# Substitutions in a nanobody against a DUF493 domain-containing protein

The target is a DUF493 domain-containing protein from Fibrobacter sp.

Target sequence: MTQQKKAQITYPCNWTYKIIGLNKKSMIDASQAILNHHSYSLKDSNSSKSGKYISLEINLIVQNEEQRNNIYKEFVQHESIKMVI

Starting nanobody, numbered sequentially rather than by an antibody scheme: QVQLQESGGGLVQAGGSLRLSCAASGRTSGIVAYGWFRQAPGKEREFVAAIGWKKDIAYDADSVKGRFAISRDNAKNTVYLQMNSLKPEDTAVYYCAAETPDSWGFGPDDEAYWGQGTQVTVSS

Structure prediction before any mutation:
């Protein structure tokens, strides 16, 4: 059987974007620019050993798949964001 | 469209090492990152490590930092997870995942961007 399945997500739902970059201030500024119309929380999820990369968790309620995907696209395209997990 | 095949799992004693491989085939253009995740029995899936395909970045979770290393071979479209100093709590099914514009991250809602998993069991 080769058919793959897509998981079902019920909206609205709580969603977390984990963003990785090199500079905390610029990543916080990017988050505010991208999410300026949204209520969100931000948590520092620091690496304890390497220290090279900074991880922030952005949490908010997303209303639908299109909104979730658009926010992802804006993060991944932003120059201050190296990776979205 | 993308196909991911994990290999290299198995049974190993605590303190030992394993190297996992994830071979990508099919429509691999556009992949921006690969990741390793794991799921232990009765627990939620956990991020382990990710490596950028176009951006020069590798990032690993605090729980495995210093012990695991992700790497890639662009010519073979293969990603590796070197696991050293293994502990019983590393026991899990390890999954490879691809991040593309069409997958919108490493989201759990599209199995097409995930492999089938490889079992790692660490005994004391």
């Amino acid at each position: 059987m080769t058919q793959q399945k897509k998981a079902q997500i019920t909206y609205p739902c709580n969603w977390t974007y984990k963003i990785i970059g090199l500079n905390k201030k610029s990543m916080i500024d990017a988050s505010q620019a991208i999410l300026n119309h949204h209520s969100y929380s931000l948590k520092d999820s620091n690496s304890s050993k390497s220290g090279k990369y900074i991880s922030l968790e952005i949490n908010l309620i997303v209303q639908n798949e299109e909104q979730r995907n658009n926010i992802y696209k804006e993060f991944v395209q932003h120059e201050s964001i190296k990776m979205v997990i | 469209q993308v196909q991911l095949q994990e290999s290299g799992g198995g049974l190993v004693q605590a303190g030992g090492s394993l190297r996992l491989s994830c071979a990508a085939s099919g429509r691999t253009s556009g992949i921006v990152a690969y990741g390793w995740f794991r799921q232990a029995p009765g627990k939620e899936r956990e991020f382990v490590a990710a490596i950028g395909w176009k951006k020069d970045i590798a990032y690993d979770a605090d729980s495995v930092k210093g012990r695991f290393a992700i790497s890639r071979d662009n010519a073979k479209n293969t990603v590796y997870l070197q696991m050293n100093s293994l502990k019983p709590e590393d026991t899990a099914v390890y999954y490879c995942a691809a991040e593309t514009p069409d997958s919108w991250g490493f989201g759990p809602d599209d199995e097409a961007y995930w492999g089938q998993g490889t079992q790692v069991t660490v005994s004391s």

All structures and effects on binding described here are computed, not measured.

## Step 1

Three binder substitutions come together: alanine 33 to glutamine (CDR1), and tryptophan 104 to tyrosine and glycine 107 to tyrosine (CDR3). Ala33 grazes target Met83, Trp104 packs against target Asn69, Tyr72 and Lys73, and Gly107 has no steady contact.

Carrying these substitutions, the binder is predicted to attach more firmly and becomes the current lead. Gln33 hydrogen-bonds to the backbone of target Val84, Tyr104 keeps the helix contacts, and Tyr107 brushes target Trp15. An amide satisfying exposed strand backbone may help, although no substitution is isolated.

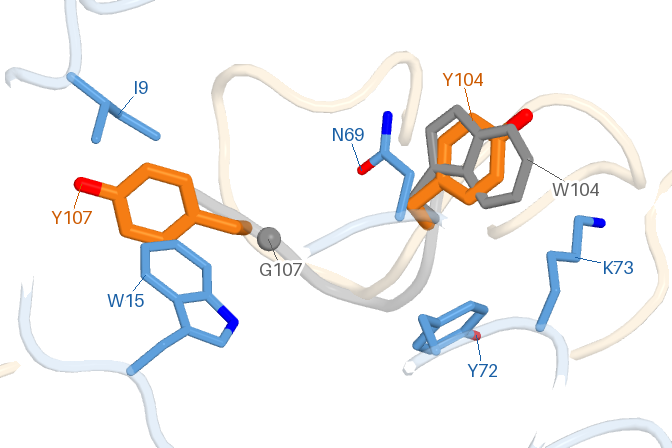
Tryptophan 104 and glycine 107 to tyrosine near target Trp15, Asn69, Tyr72 and Lys73, with old side chains gray, new ones orange and target residues blue. Here and below, any dashes link polar atoms that lie close in one sampled model; some don't hold up in repeat predictions, and the text doesn't count them.

## Step 2

This step changes alanine 50 to serine and isoleucine 51 to asparagine (CDR2), and tyrosine 104 to leucine. Ala50 rests on target Met83, Ile51 skims it, and Tyr104 covers target Asn69, Tyr72 and Lys73.

With these in place, predicted binding is far weaker than for the current lead, and no reliable pose emerges. Added polarity beside the methionine or loss of the aromatic ring could be responsible.

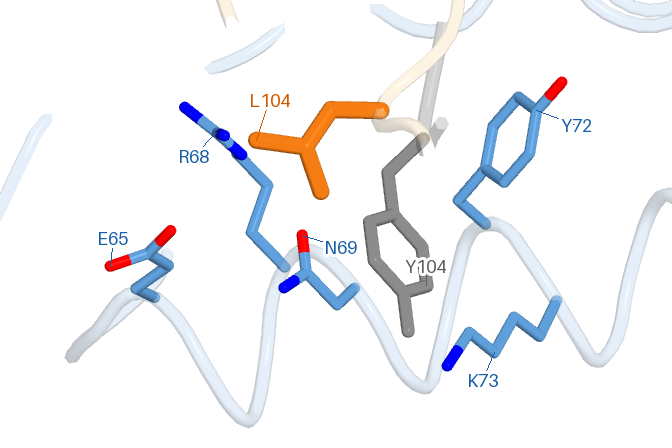
Tyrosine 104 to leucine, with target Asn69, Tyr72 and Lys73.

## Step 3

The binder changes glutamine 33 to phenylalanine, aspartate 56 to tryptophan (CDR2) and glutamate 99 to tryptophan (CDR3). Gln33 hydrogen-bonds to the target Val84 backbone and Glu99 to target Tyr72, while Asp56 grazes target Tyr53.

Computed binding after these substitutions is sharply reduced, and the binder cannot be placed with confidence. Phenylalanine cannot replace the glutamine's hydrogen bond, and three large rings may crowd the interface.

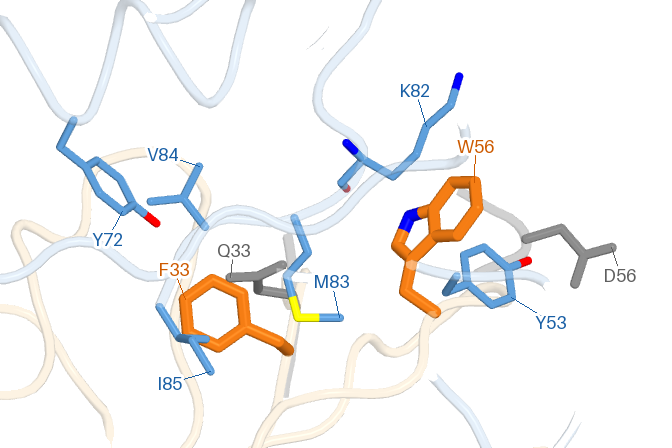
Glutamine 33 to phenylalanine and aspartate 56 to tryptophan, with target Tyr53, Met83 and Val84.

## Step 4

The substitutions are alanine 58 to leucine (CDR2) and phenylalanine 106 to glutamine (CDR3). In the current lead, Ala58 lightly touches target Tyr53 and Phe106 has no steady contact.

The resulting binder is expected to attach much less firmly, and its pose is uncertain. Such sparse contacts do not explain the loss, which might involve the shape of the loops.

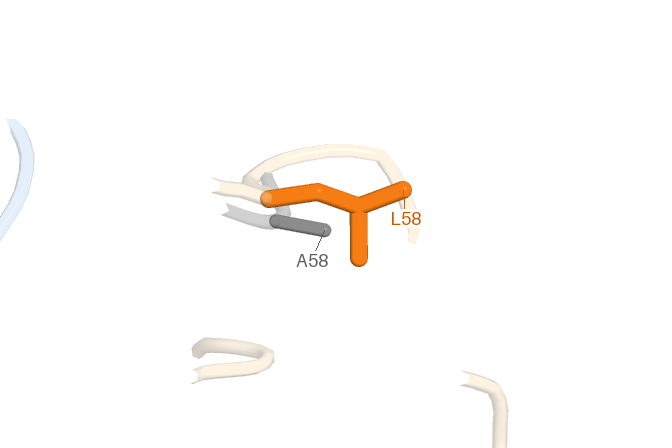
Alanine 58 to leucine, overlaid on the earlier pose, with no target residue near enough to draw.

## Step 5

CDR3 changes tyrosine 104 to phenylalanine, glycine 105 to alanine and aspartate 110 to asparagine. Tyr104 lies on target Asn69, Tyr72 and Lys73, Gly105 skims target Tyr72, and Asp110 forms a salt bridge with target Arg68.

With these in place, modelled binding is weaker than for the current lead. Phe104 retains the packing, Ala105 packs on target Tyr72 and hydrogen-bonds to it through the backbone, and Asn110 hydrogen-bonds to target Arg68. The lost charge pair, hydroxyl or glycine flexibility may outweigh these contacts.

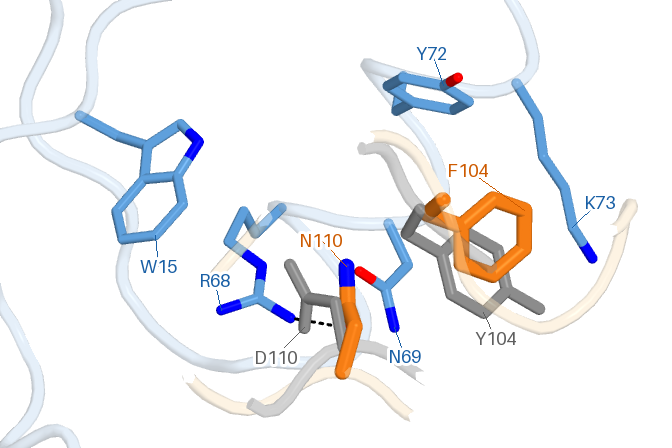
Tyrosine 104 to phenylalanine and aspartate 110 to asparagine, with target Arg68, Asn69, Tyr72 and Lys73.

## Step 6

This step changes alanine 50 to leucine and glycine 105 to glutamate. Ala50 packs against target Met83, and Gly105 just reaches target Tyr72.

Predicted binding after this pair is greatly reduced, with no dependable pose. Both sites may lack room for larger side chains. Neither serine nor leucine at binder position 50 has fared well, though each came with other changes.

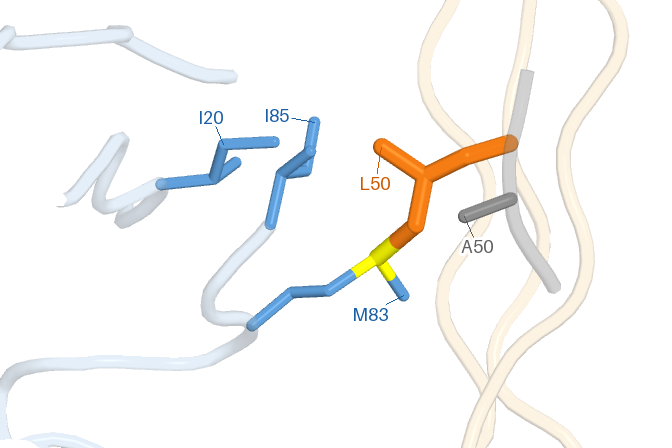
Alanine 50 to leucine, with target Ile20, Met83 and Ile85.

## Step 7

The binder changes glycine 52 to leucine and alanine 58 to serine in CDR2, and proline 108 to glycine in CDR3. Gly52 grazes target Met83, Ala58 grazes target Tyr53, and Pro108 has no steady contact.

Carrying these three, the binder is predicted to attach more firmly, and it becomes the current lead. Leu52 packs on target Met83 as binder Ala50 loses that contact. Ser58 brushes target Tyr53 and Met83, and Gly108 brushes target Ile9, Trp15 and Arg68. Better hydrophobic cover of the methionine and a more flexible CDR3 are both plausible contributors.

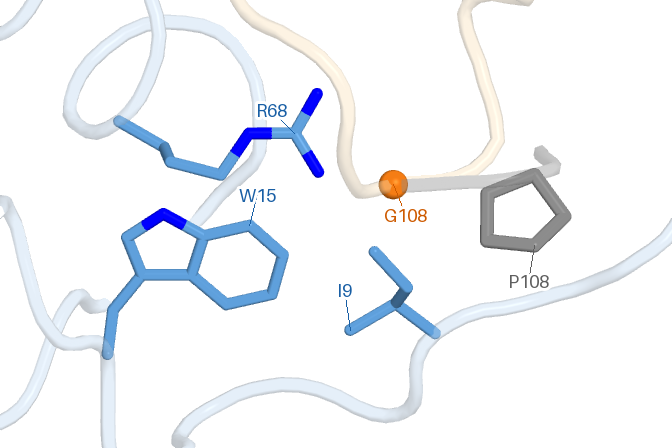
Proline 108 to glycine, with the old binder overlaid on the new pose, near target Ile9, Trp15 and Arg68.

## Step 8

The substitutions are leucine 52 to methionine, serine 58 to threonine and tyrosine 107 to glycine. Leu52 packs on target Met83, Ser58 skims target Tyr53 and Met83, and Tyr107 now rests on target Trp15.

With these in place, computed binding is weaker than for the current lead. Met52 and Thr58 preserve the earlier contacts, but Gly107 only grazes target Trp15 and Arg68. Lost aromatic packing is the likeliest explanation.

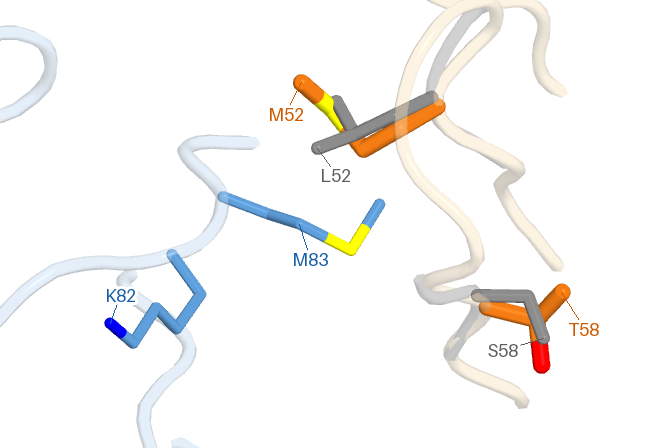
Leucine 52 to methionine and serine 58 to threonine, with target Lys82 and Met83.

## Step 9

This step changes valine 32 to tyrosine (CDR1), glutamate 99 to leucine and aspartate 109 to glycine (CDR3). Val32 has no steady contact, and Glu99 hydrogen-bonds to target Tyr72. Asp109 packs on target Ala7 and Ile9 and forms a salt bridge with target Arg68, but lies near the like charge of target Glu65.

Predicted binding after these substitutions is improved, and all three pass into the current lead. Tyr32 takes over the hydrogen bond to target Tyr72, which Leu99 only brushes, and Gly109 skims target Arg68. Target Met83 regains binder Ala50 and loses binder Ile57. The new hydrogen bond may help, while relief of repulsion may offset the lost salt bridge.

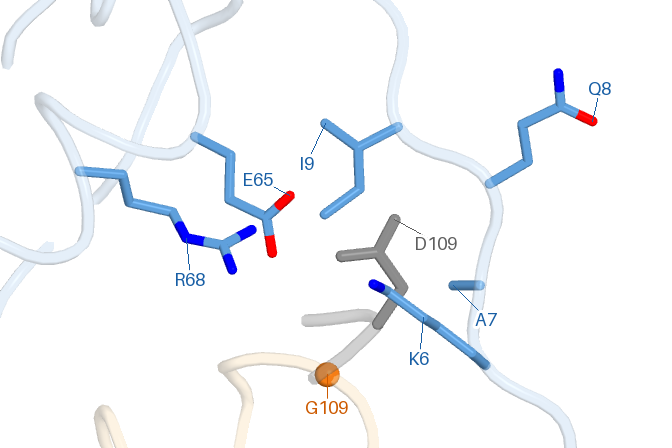
Aspartate 109 to glycine, with target Ala7, Ile9, Glu65 and Arg68.

## Step 10

The binder changes serine 58 to leucine, tyrosine 104 to phenylalanine and aspartate 110 to tyrosine. Ser58 grazes target Tyr53 and Met83, Tyr104 covers target Asn69, Tyr72 and Lys73, and Asp110 now only skims target Lys6.

Carrying these, the binder is expected to attach far less firmly, and no trustworthy pose results. Leu58 and Phe104 each appeared in an earlier setback, so either is suspect, as is the added bulk of Tyr110.

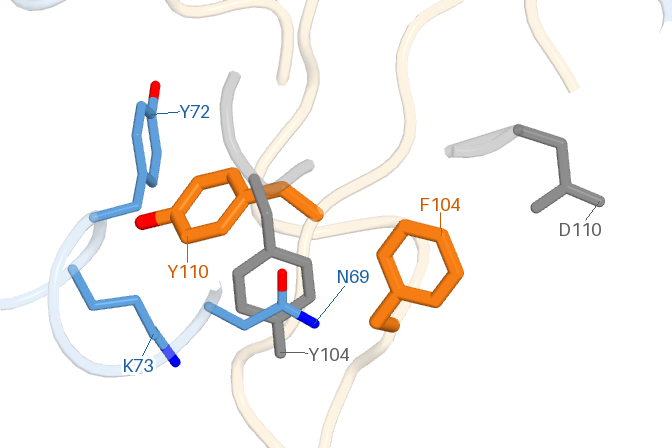
Aspartate 110 to tyrosine and tyrosine 104 to phenylalanine, overlaid on the earlier pose, with target Asn69, Tyr72 and Lys73.

## Step 11

The substitutions are tyrosine 59 to leucine (CDR2) and tyrosine 107 to glutamate. Tyr59 spans target Ile20, Tyr53, Ser55 and Ile85, and Tyr107 packs on target Trp15.

With this pair in place, modelled binding is weaker than for the current lead. Leu59 keeps target Ile20 and Ile85 but trades Tyr53 and Ser55 for Lys18 and Ser47. Glu107 hardly reaches target Trp15. Both patches probably suit a broad ring better.

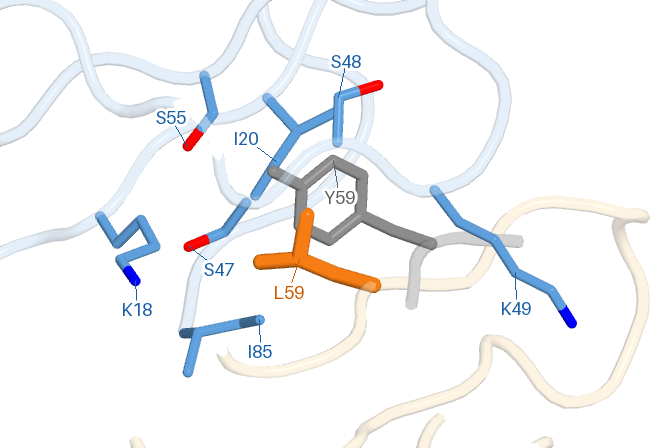
Tyrosine 59 to leucine, with target Lys18, Ile20, Ser47 and Ile85.

## Step 12

This step changes glutamine 33 to valine and tyrosine 59 to histidine. Gln33 packs on target Met83 and hydrogen-bonds to the target Val84 backbone, while Tyr59 lies across target Ile20, Tyr53, Ser55 and Ile85.

Computed binding after these substitutions is much reduced. Val33 keeps the methionine contact but cannot form the hydrogen bond, and His59 retains only target Ile20. Weakening two sites on the target's strands at once probably accounts for the drop.

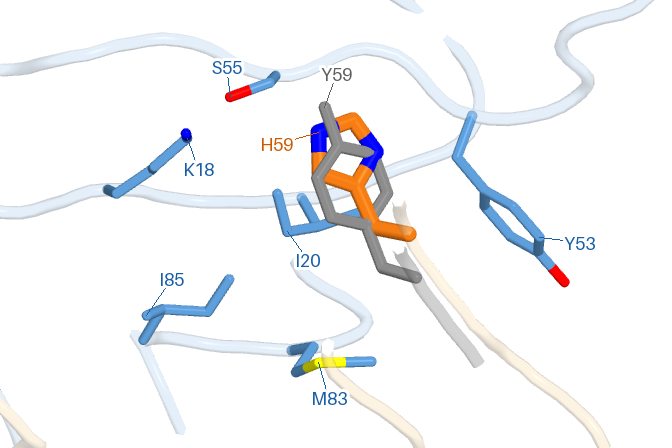
Tyrosine 59 to histidine, with target Ile20, Tyr53, Ser55 and Ile85.

## Step 13

The binder changes tyrosine 32 to leucine, isoleucine 57 to tryptophan (CDR2) and glycine 109 to phenylalanine. Tyr32 hydrogen-bonds to target Tyr72, Ile57 packs on target Tyr53 and Lys82, and Gly109 grazes target Arg68.

Carrying these, the binder is predicted to attach less firmly. Trp57 adds target Ile20 to its contacts, but Leu32 and Phe109 have no steady partner, and binder Gln33 loses its bond to target Val84. The extra packing apparently cannot make up for the missing hydrogen bonds.

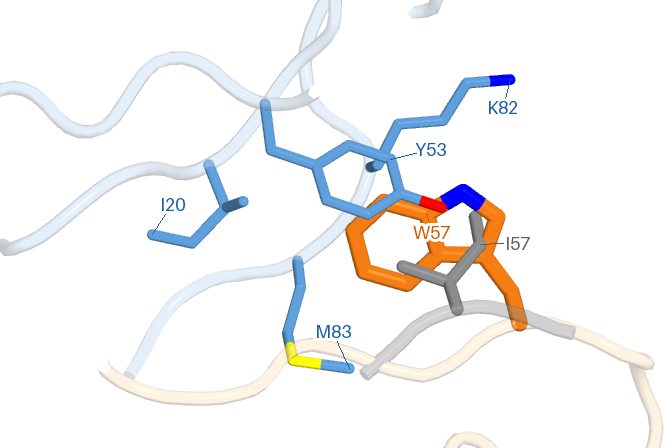
Isoleucine 57 to tryptophan, with target Ile20, Tyr53 and Lys82.

## Step 14

The substitutions are leucine 52 to alanine, tyrosine 59 to aspartate and aspartate 110 to leucine. Leu52 rests on target Met83, Tyr59 on target Ile20, Tyr53, Ser55 and Ile85, and Asp110 brushes target Lys6.

With these in place, predicted binding is far weaker than for the current lead, and the pose is unresolved. Less cover for the methionine and a charge against the isoleucines probably undermine the hydrophobic center of the interface.

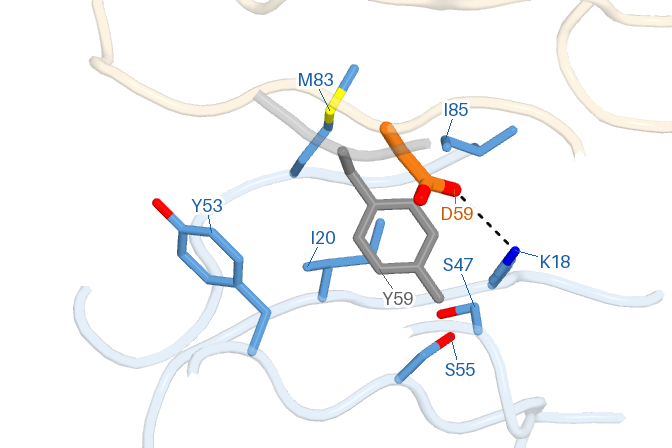
Tyrosine 59 to aspartate, with target Ile20, Tyr53, Ser55 and Ile85.

## Step 15

This step changes serine 58 to threonine and glycine 109 to aspartate. Ser58 lightly touches target Tyr53 and Met83, and Gly109 skims target Arg68.

Modelled binding after this pair is essentially unchanged, and the current lead stays. Thr58 makes the same light contacts, while Asp109 sits near target Glu65 without regaining its salt bridge. That like charge seems to cost little, suggesting that step 9 owed more to its other substitutions.

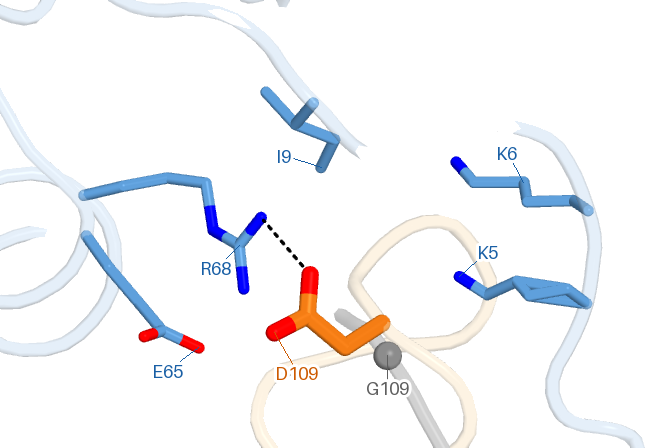
Glycine 109 to aspartate, with target Glu65 and Arg68.

## Step 16

The binder changes tyrosine 59 to phenylalanine, tyrosine 104 to arginine and tyrosine 107 to tryptophan. Tyr59 packs on target Ile20, Tyr53, Ser55 and Ile85, Tyr104 on target Asn69, Tyr72 and Lys73, and Tyr107 on target Trp15.

Carrying these, the binder is expected to attach much less firmly. Phe59 trades target Tyr53 for Asn46, Ser47 and Ser48, Trp107 stays on target Trp15, and Arg104 keeps only target Asn69. Lost helix packing, with a positive charge introduced near target Lys73, is a likely contributor.

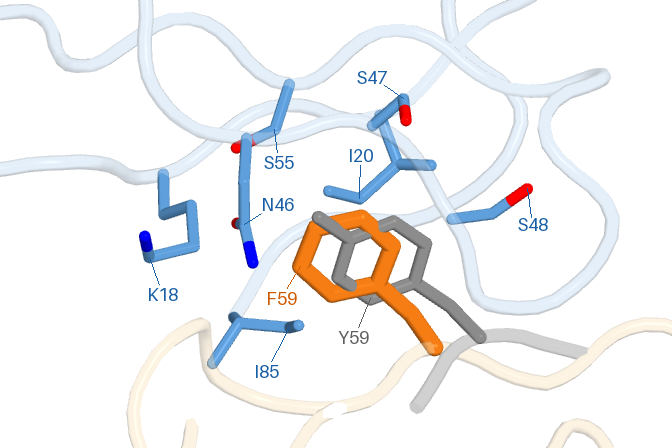
Tyrosine 59 to phenylalanine, with target Ile20, Asn46, Ser47, Ser48, Ser55 and Ile85.

## Step 17

The substitutions are aspartate 56 to glycine, tyrosine 59 to leucine and glycine 105 to asparagine. Asp56 grazes target Tyr53, Tyr59 spans target Ile20, Tyr53, Ser55 and Ile85, and Gly105 skims target Tyr72.

With these in place, computed binding is far weaker than for the current lead, and no credible pose is found. Leu59 accompanied a milder loss in step 11, so a loosened CDR2 or crowding at binder position 105 may add to the damage.

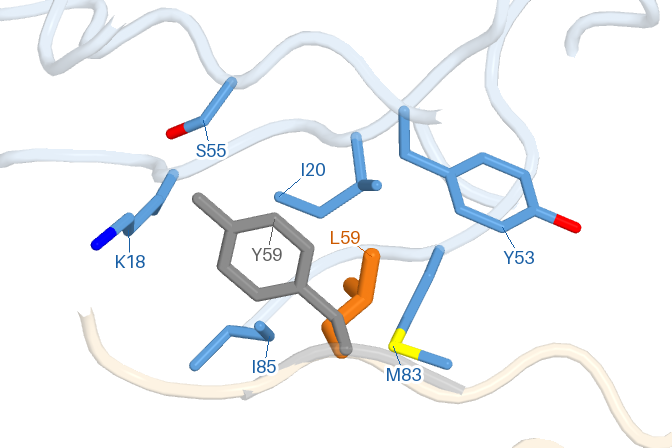
Tyrosine 59 to leucine, overlaid on the earlier pose, with target Ile20, Tyr53, Ser55 and Ile85.

## Step 18

This step changes tryptophan 53 to arginine (CDR2) and aspartate 110 to serine. Trp53 has no steady contact, and Asp110 just reaches target Lys6.

Predicted binding after this pair is improved, making this variant the current lead. Arg53 also lacks a steady partner, Ser110 brushes target Arg68, and the backbone of binder Gly109 gains a hydrogen bond to that arginine. The small serine may let the loop settle closer, although the contacts do not reveal what Arg53 contributes.

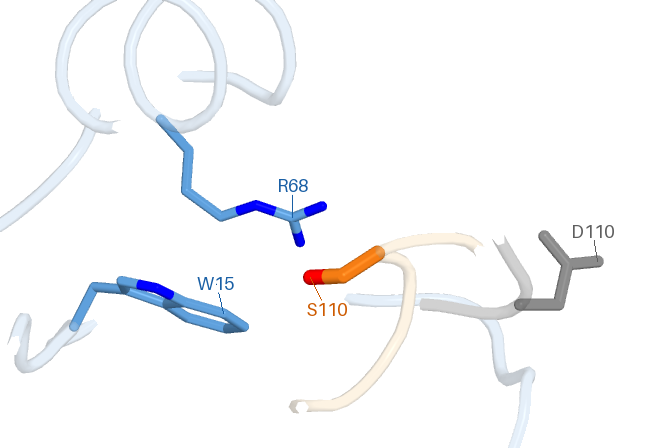
Aspartate 110 to serine, with the old binder overlaid on the new pose, near target Trp15 and Arg68.

## The best design and what the target favors

The best design combines steps 1, 7, 9 and 18. It has a confidently modelled interface and is predicted to bind far more strongly than the starting nanobody.

Final sequence: QVQLQESGGGLVQAGGSLRLSCAASGRTSGIYQYGWFRQAPGKEREFVAAILRKKDISYDADSVKGRFAISRDNAKNTVYLQMNSLKPEDTAVYYCAALTPDSYGFYGGSEAYWGQGTQVTVSS

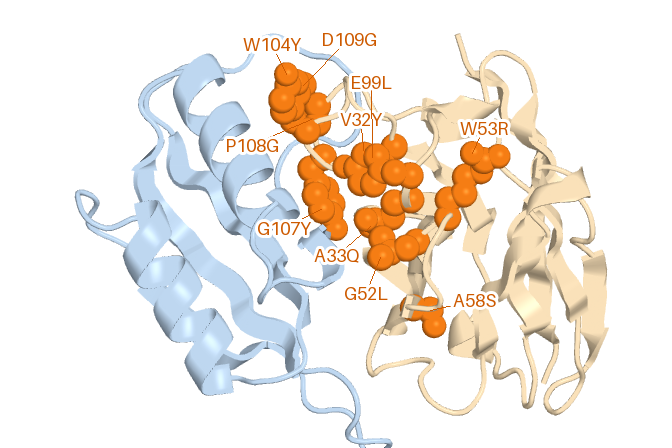
The final complex, with the target pale blue, the binder pale orange and side chains that differ from the start as orange spheres.

Because substitutions came in groups, preferences at single positions remain inferences. On the target's strands, the predictions favor hydrophobic cover: binder Ala50 and Leu52 on target Met83, Phe47 and Phe106 on target Ile85, and Ile57 on target Tyr53 and Lys82. Binder Tyr59 spans this face, and every variant replacing it fares worse. Binder Gln33 adds an amide that reaches the target Val84 backbone.

At the target's helix, the predictions favor binder Tyr104 across target Asn69, Tyr72 and Lys73, and binder Tyr32 as a hydrogen-bond partner for target Tyr72. Nearby, binder Tyr107 covers target Trp15 and Ile85. Small residues suit binder positions 108 to 110, where the glycine backbones hydrogen-bond to target Arg68 without needing a salt bridge.

The predictions argue against shrinking or charging the binder's tyrosines at 59, 104 and 107, giving up its hydrogen-bonding side chains at 32 and 33, replacing Ala50 or Gly105, and placing bulky hydrophobic residues at 58 or 110.